The target was SsrA-binding protein.

Target sequence: MSKNKIKNLKPVIENRQARFNFDLSENFEAGISLDGWEVKAIRAGQADMKDGYVLMKKGEAWLIGMNIQPLNEVTHKVDPIKTRKLLLTKSELSKIFKSTQEKGLTCVPTKLFWKENLIKIKISLGKGKSKFDKRRSSKEKEWKREKTEIKNLSSNLK

Starting nanobody, numbered sequentially along the chain: DVQLVESGGGLVQPGGSLRLSCAASGFTISSYDMGWFRQAPGKEREFIGTILRSDGMAFYAVSEKGRFTISRDNSKNTLYLQMNSLRPEDTAVYYCARLYGPSYYDGDNYWGQGTLVTVSS

All structures and binding outcomes described here were computed, not measured in any assay.

## Candidate 1: Tyr105→Glu

The binder's Tyr105, in CDR3, became Glu. Its contacts were unknown, since the starting design could not be placed reliably on the target. Against that design, the variant lost on predicted affinity and was set aside. Its own placement was also uncertain, so no contact explained the loss.

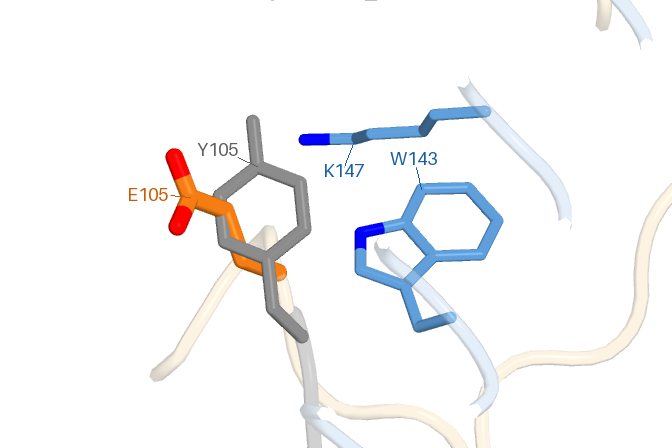
Tyr105→Glu with target Trp143 and Lys147, showing the old side chain in gray, the new in orange and target residues in blue. In every panel, a dashed line is a polar contact in that particular model; a bond that most other predictions lack is treated as absent in the text.

## Candidate 2: Tyr104→Pro

The neighboring CDR3 residue, Tyr104, likewise had no known partners. Pro was tried there, and modelled binding dropped, leaving the start as the working design. Again, no dependable binding geometry emerged to suggest why.

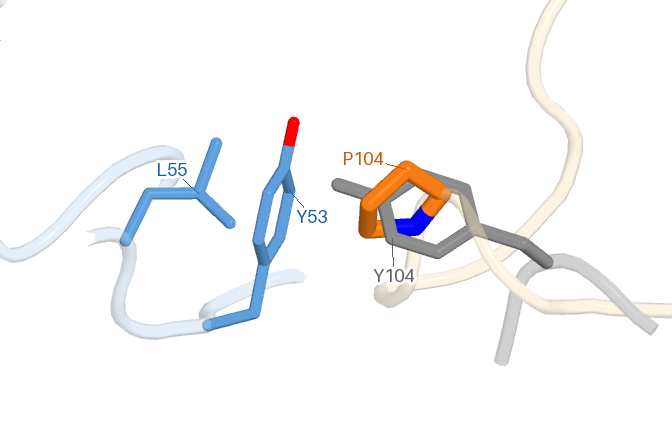
Tyr104→Pro with target Tyr53 and Leu55.

## Candidate 3: Ser103→Pro

Pro next replaced CDR3's Ser103, whose contacts were also undefined. This binder was expected to bind far more avidly than the start, and became the working design. The complex now had a credible geometry, with Pro103 against Tyr53 and Leu55 on a target strand. The ring probably supplied a nonpolar surface for these side chains while stiffening the loop.

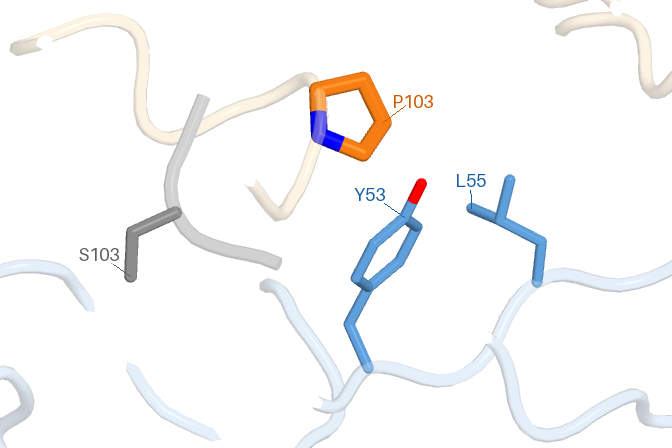
Ser103→Pro with target Tyr53 and Leu55.

## Candidate 4: Asp55→Phe

In CDR2, Asp55, which only grazed target Thr83, became Phe. Predicted recognition of the target was poorer, so Asp stayed. Phe found no lasting partner, and the binder shifted. Its Ser54 and Tyr105 gained hydrogen bonds to target Asp79 and Lys134, respectively, while its Val62 backbone lost one to target Gln101. A bulky hydrophobe perhaps fitted this polar spot badly.

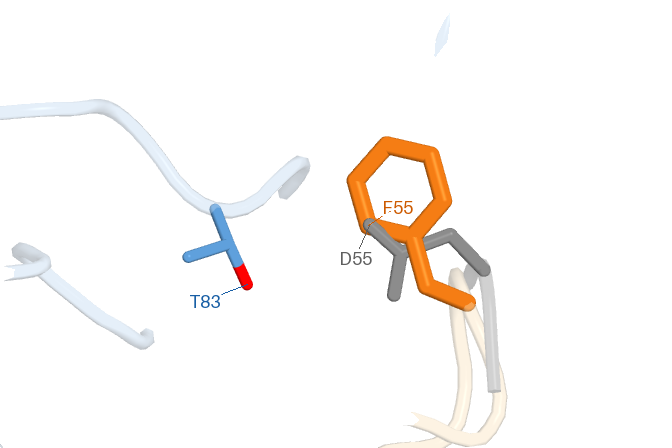
Asp55→Phe with target Thr83.

## Candidate 5: Phe59→Glu

Glu replaced CDR2's Phe59, which lay against the target's strand residues Leu55, Met56, Lys57, Trp62 and Ile64. Computed affinity declined sharply, and the swap was discarded. The binder could no longer be positioned with confidence. A carboxylate was presumably a poor substitute for an aromatic ring on this largely hydrophobic patch.

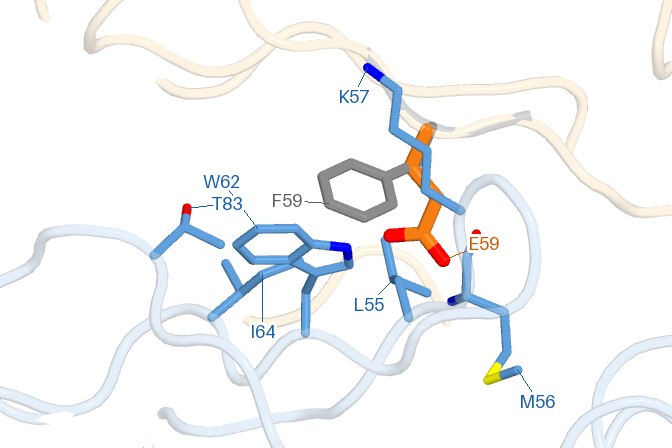
Phe59→Glu with target Leu55, Met56, Lys57, Trp62 and Ile64.

## Candidate 6: Asp106→Tyr

CDR3's Asp106, in faint contact with target Phe132 and Asp133, became Tyr. Against the working design, the variant tied on predicted affinity and was not kept. Tyr made no persistent contact, suggesting a peripheral position. The binder moved, bringing its Ser54 against target Ile81 and its Asp55 into a hydrogen bond with target Thr83, without net benefit.

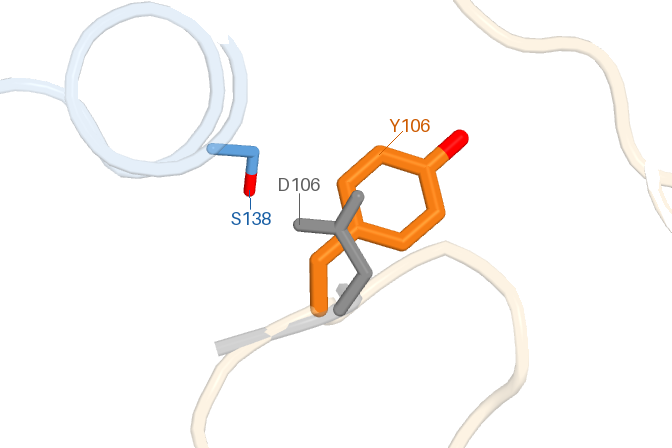
Asp106→Tyr with target Ser138.

## Candidate 7: Leu52→Thr

Leu52 of CDR2 rested on target Ile64. When Thr was tried, modelled binding rose greatly, and the swap joined the working design. Thr kept that contact and added a hydrogen bond to target Thr83. As the binder resettled, its Ser54 hydrogen-bonded to target Asp79 and its Asp55 to the target's Thr83 backbone. The smaller, polar side chain probably let CDR2 seat better, outweighing the close approach of like charges on binder Asp55 and target Asp79.

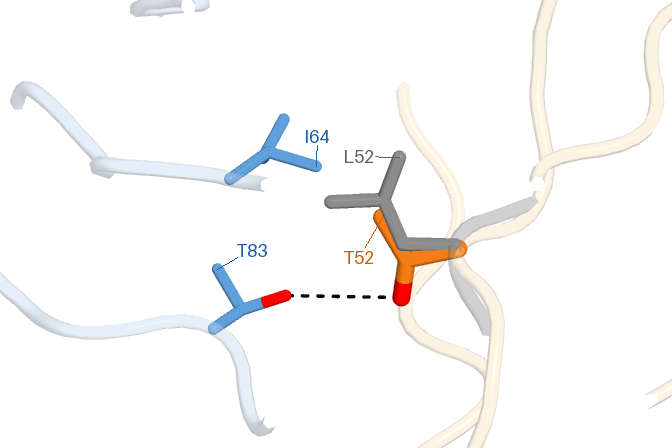
Leu52→Thr with target Ile64 and Thr83.

## Candidate 8: Pro102→Gly

Gly replaced CDR3's Pro102, which leaned on target Phe22, Tyr53 and Thr106. This binder was expected to bind more avidly than the working design, and took its place. Gly merely brushed target Tyr53, but the binder shifted so that its Tyr100 met target Asp51 and its Tyr104 met target Thr106. Removing the ring may have given these neighbors room to settle.

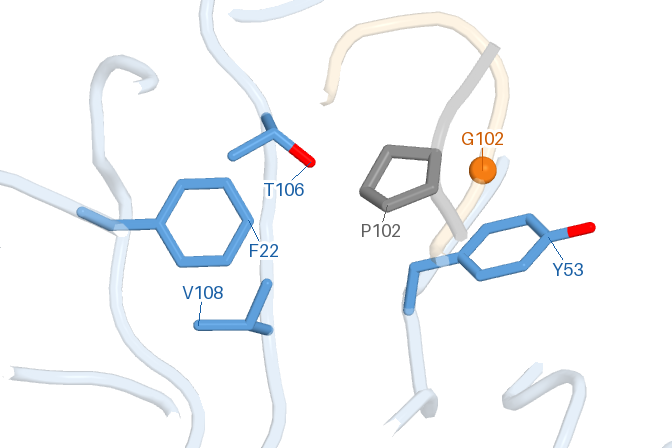
Pro102→Gly with target Phe22, Tyr53, Thr106 and Val108.

## Candidate 9: Phe59→Met

Binder Phe59, spanning the target patch around Leu55 and Trp62, became Met. Predicted recognition was much poorer, and Phe remained. Met reached only target Leu55. The displaced binder also lost Asp55's hydrogen bond to the target's Thr83 backbone, and its framework Val62 left Phe97 and Gln101 on a target helix. Hydrophobicity alone seemed insufficient without a broad, flat ring.

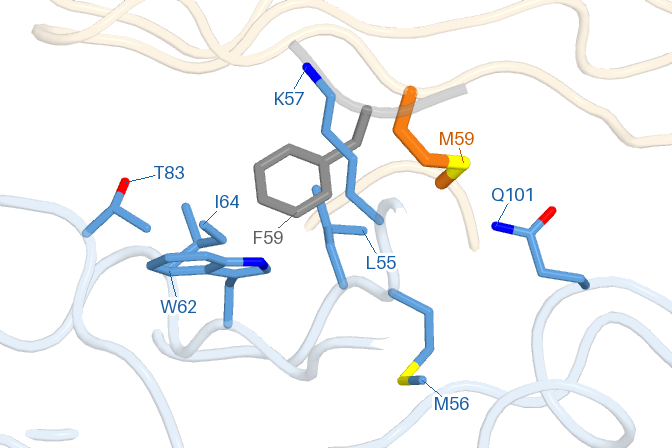
Phe59→Met with target Leu55, Trp62, Ile64, Thr83 and Gln101.

## Candidate 10: Arg53→Gly

Gly replaced CDR2's Arg53, which formed a salt bridge with target Asp51 and lay along target Ile81. Computed affinity declined, so Arg was retained. Gly held no stable contact, although a shift brought binder Ser54 onto target Ile81. The loss likely reflected removal of both the charge pair and Arg's long aliphatic stem.

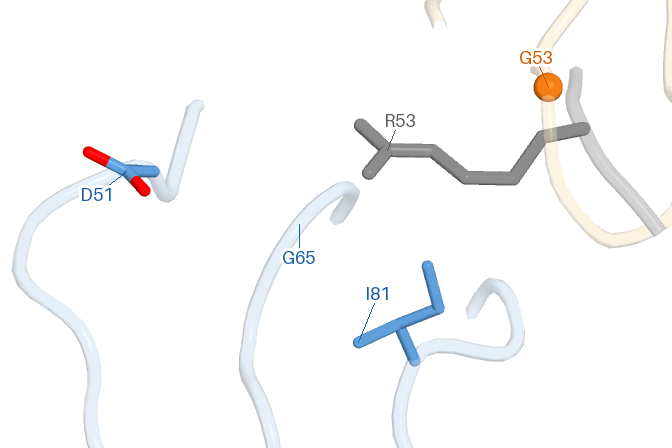
Arg53→Gly with target Asp51, Gly65 and Ile81.

## Candidate 11: Phe59→Trp

Binder Phe59, seated on target Leu55, Met56, Lys57, Trp62 and Ile64, became Trp. Against the working design, the variant lost heavily on predicted affinity and was dropped. Trp touched the same residues, but the binder moved. Although its Ser54 reached target Ile81, its Met57 left target Trp62 and Thr83, and its Asp55 lost the hydrogen bond to the latter's backbone. The larger ring apparently pushed the rest of CDR2 out of position.

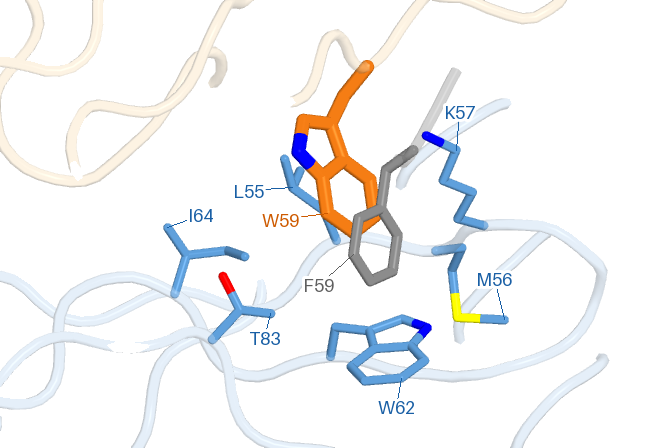
Phe59→Trp with target Leu55, Met56, Lys57, Trp62, Ile64 and Thr83.

## Candidate 12: Tyr105→Ile

Binder Tyr105 now sat against target Asn21 and Phe22, hydrogen-bonding to the former. Ile was tried, and modelled binding held steady, so Tyr stayed. In an altered pose, Ile contacted target Phe22 and Thr106. Nonpolar packing may have mattered more than the hydrogen bond, consistent with the earlier setback for charged Glu.

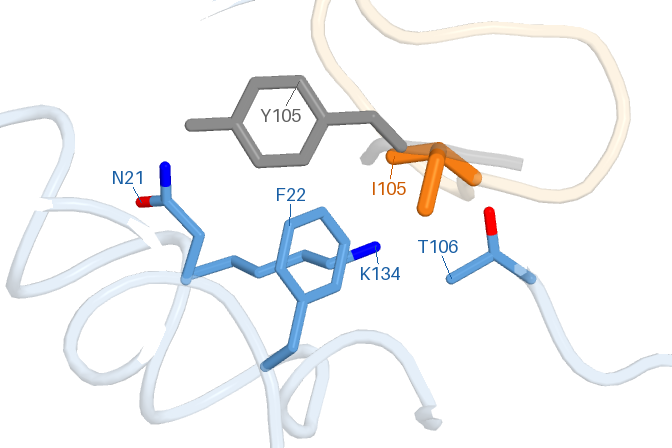
Tyr105→Ile with target Asn21, Phe22 and Thr106.

## Candidate 13: Tyr104→Asn

Asn replaced binder Tyr104, which covered target Gly104 and Thr106. This binder was expected to bind about as avidly as the working design, which stood unchanged. Asn kept both contacts, added target Leu105, and hydrogen-bonded to the target backbone at Thr100 and Leu105. Binder Met57 also reached target Lys57. The amide's bonds, which Pro could not have offered, plausibly compensated for the missing aromatic ring.

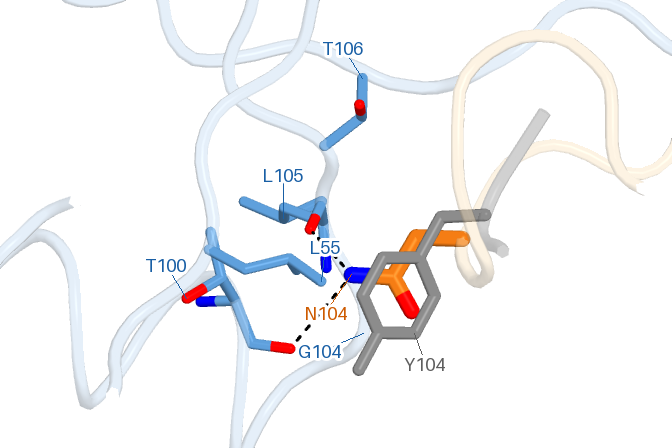
Tyr104→Asn with target Thr100, Gly104, Leu105 and Thr106.

## Candidate 14: Asp106→Arg

Binder Asp106, by now just skimming target Ser130, became Arg. Predicted recognition was intact but no better, and Asp was kept. Arg made only glancing contact with target Lys129. Tolerance of acidic, aromatic and basic side chains suggested that this position contributed little.

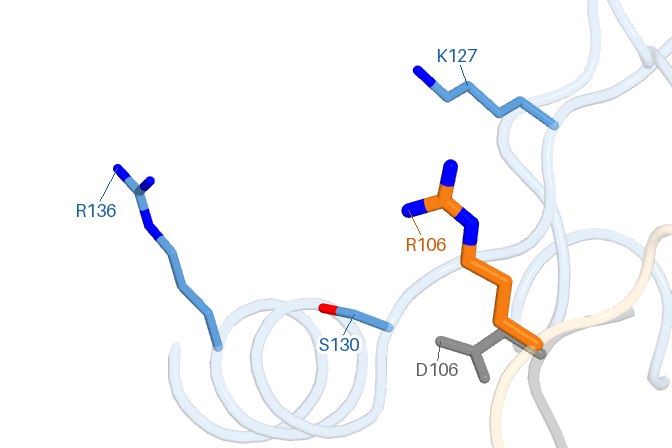
Asp106→Arg with target Lys127, Ser130 and Arg136.

## Candidate 15: Gly102→Tyr

Tyr replaced binder Gly102, which scarcely reached target Tyr53. Computed affinity declined, and Gly remained. The new ring pressed against target Tyr53, Leu55 and Thr106 and hydrogen-bonded to the target's Leu105 backbone. However, the binder shifted, pulling its Tyr100 off target Asp51 and its Tyr104 off target Thr106. Like Pro, Tyr seemed to make its own contacts at its neighbors' expense.

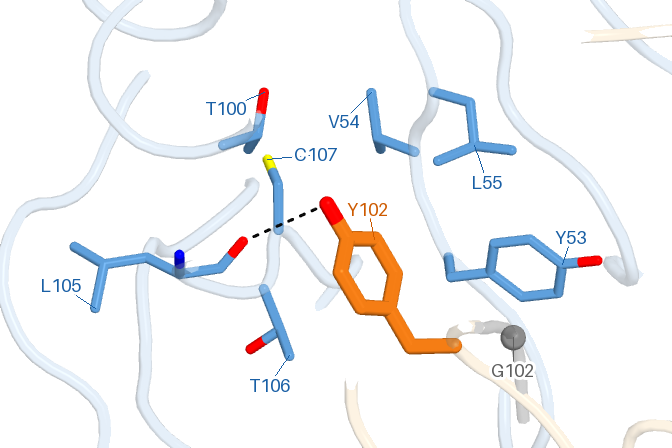
Gly102→Tyr with target Tyr53, Leu55, Leu105 and Thr106.

## Candidate 16: Pro103→Gly

Binder Pro103, nestled against target Tyr53 and Leu55, became Gly. Against the working design, the variant lost on predicted affinity and was not adopted. Gly maintained no target contact, and the pose changed. Like Ser, it lacked the ring that probably provided both packing and rigidity.

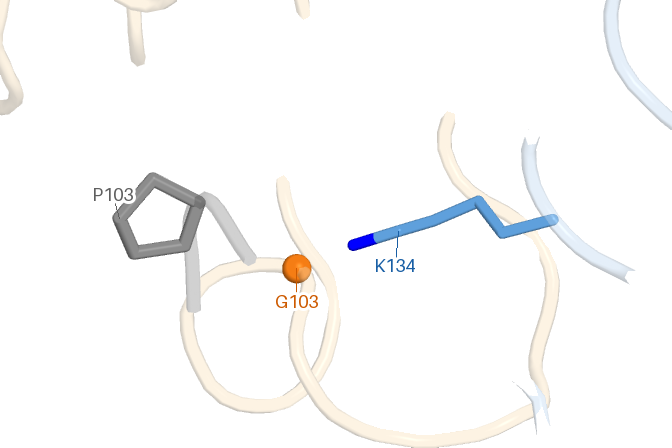
Pro103→Gly with target Lys134.

## What the predictions favored

The best design overall was candidate 8, combining Leu52→Thr/Pro102→Gly/Ser103→Pro. It was predicted to bind far better than the start, through a confidently modelled interface.

Final sequence: DVQLVESGGGLVQPGGSLRLSCAASGFTISSYDMGWFRQAPGKEREFIGTITRSDGMAFYAVSEKGRFTISRDNSKNTLYLQMNSLRPEDTAVYYCARLYGGPYYDGDNYWGQGTLVTVSS

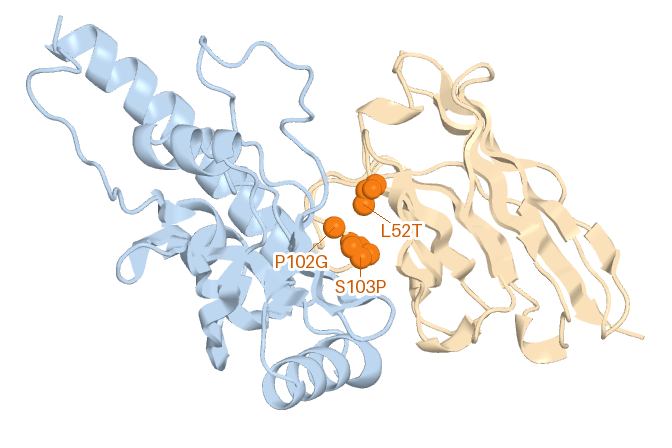
The final complex, with the target pale blue, the binder pale orange and side chains differing from the start as orange spheres.

In CDR2, the predictions favored Phe59 on the target's hydrophobic strand patch, compact Thr52 against target Ile64, and positively charged Arg53 opposite target Asp51. Polar binder residues Ser54 and Asp55 hydrogen-bonded to the target loop at Asp79 and Thr83, although Thr52's own hydrogen bond was absent from the final model. Binder Asp33, Met57, Ala58, Val62 and Tyr100 also made contacts but, like Ser54, were never varied.

In CDR3, the predictions favored tiny Gly102 beside rigid Pro103, which rested on target Tyr53 and Leu55. Binder position 104 accepted Tyr or Asn, 105 accepted Tyr or Ile, and 106 showed no preference among the residues tried. The binder changes they argued against were a charged, flexible or oversized side chain at 59, loss of Arg at 53, Phe at 55, bulk at 102, loss of the ring at 103 and, on evidence from the poorly placed starting design alone, Pro at 104 or Glu at 105.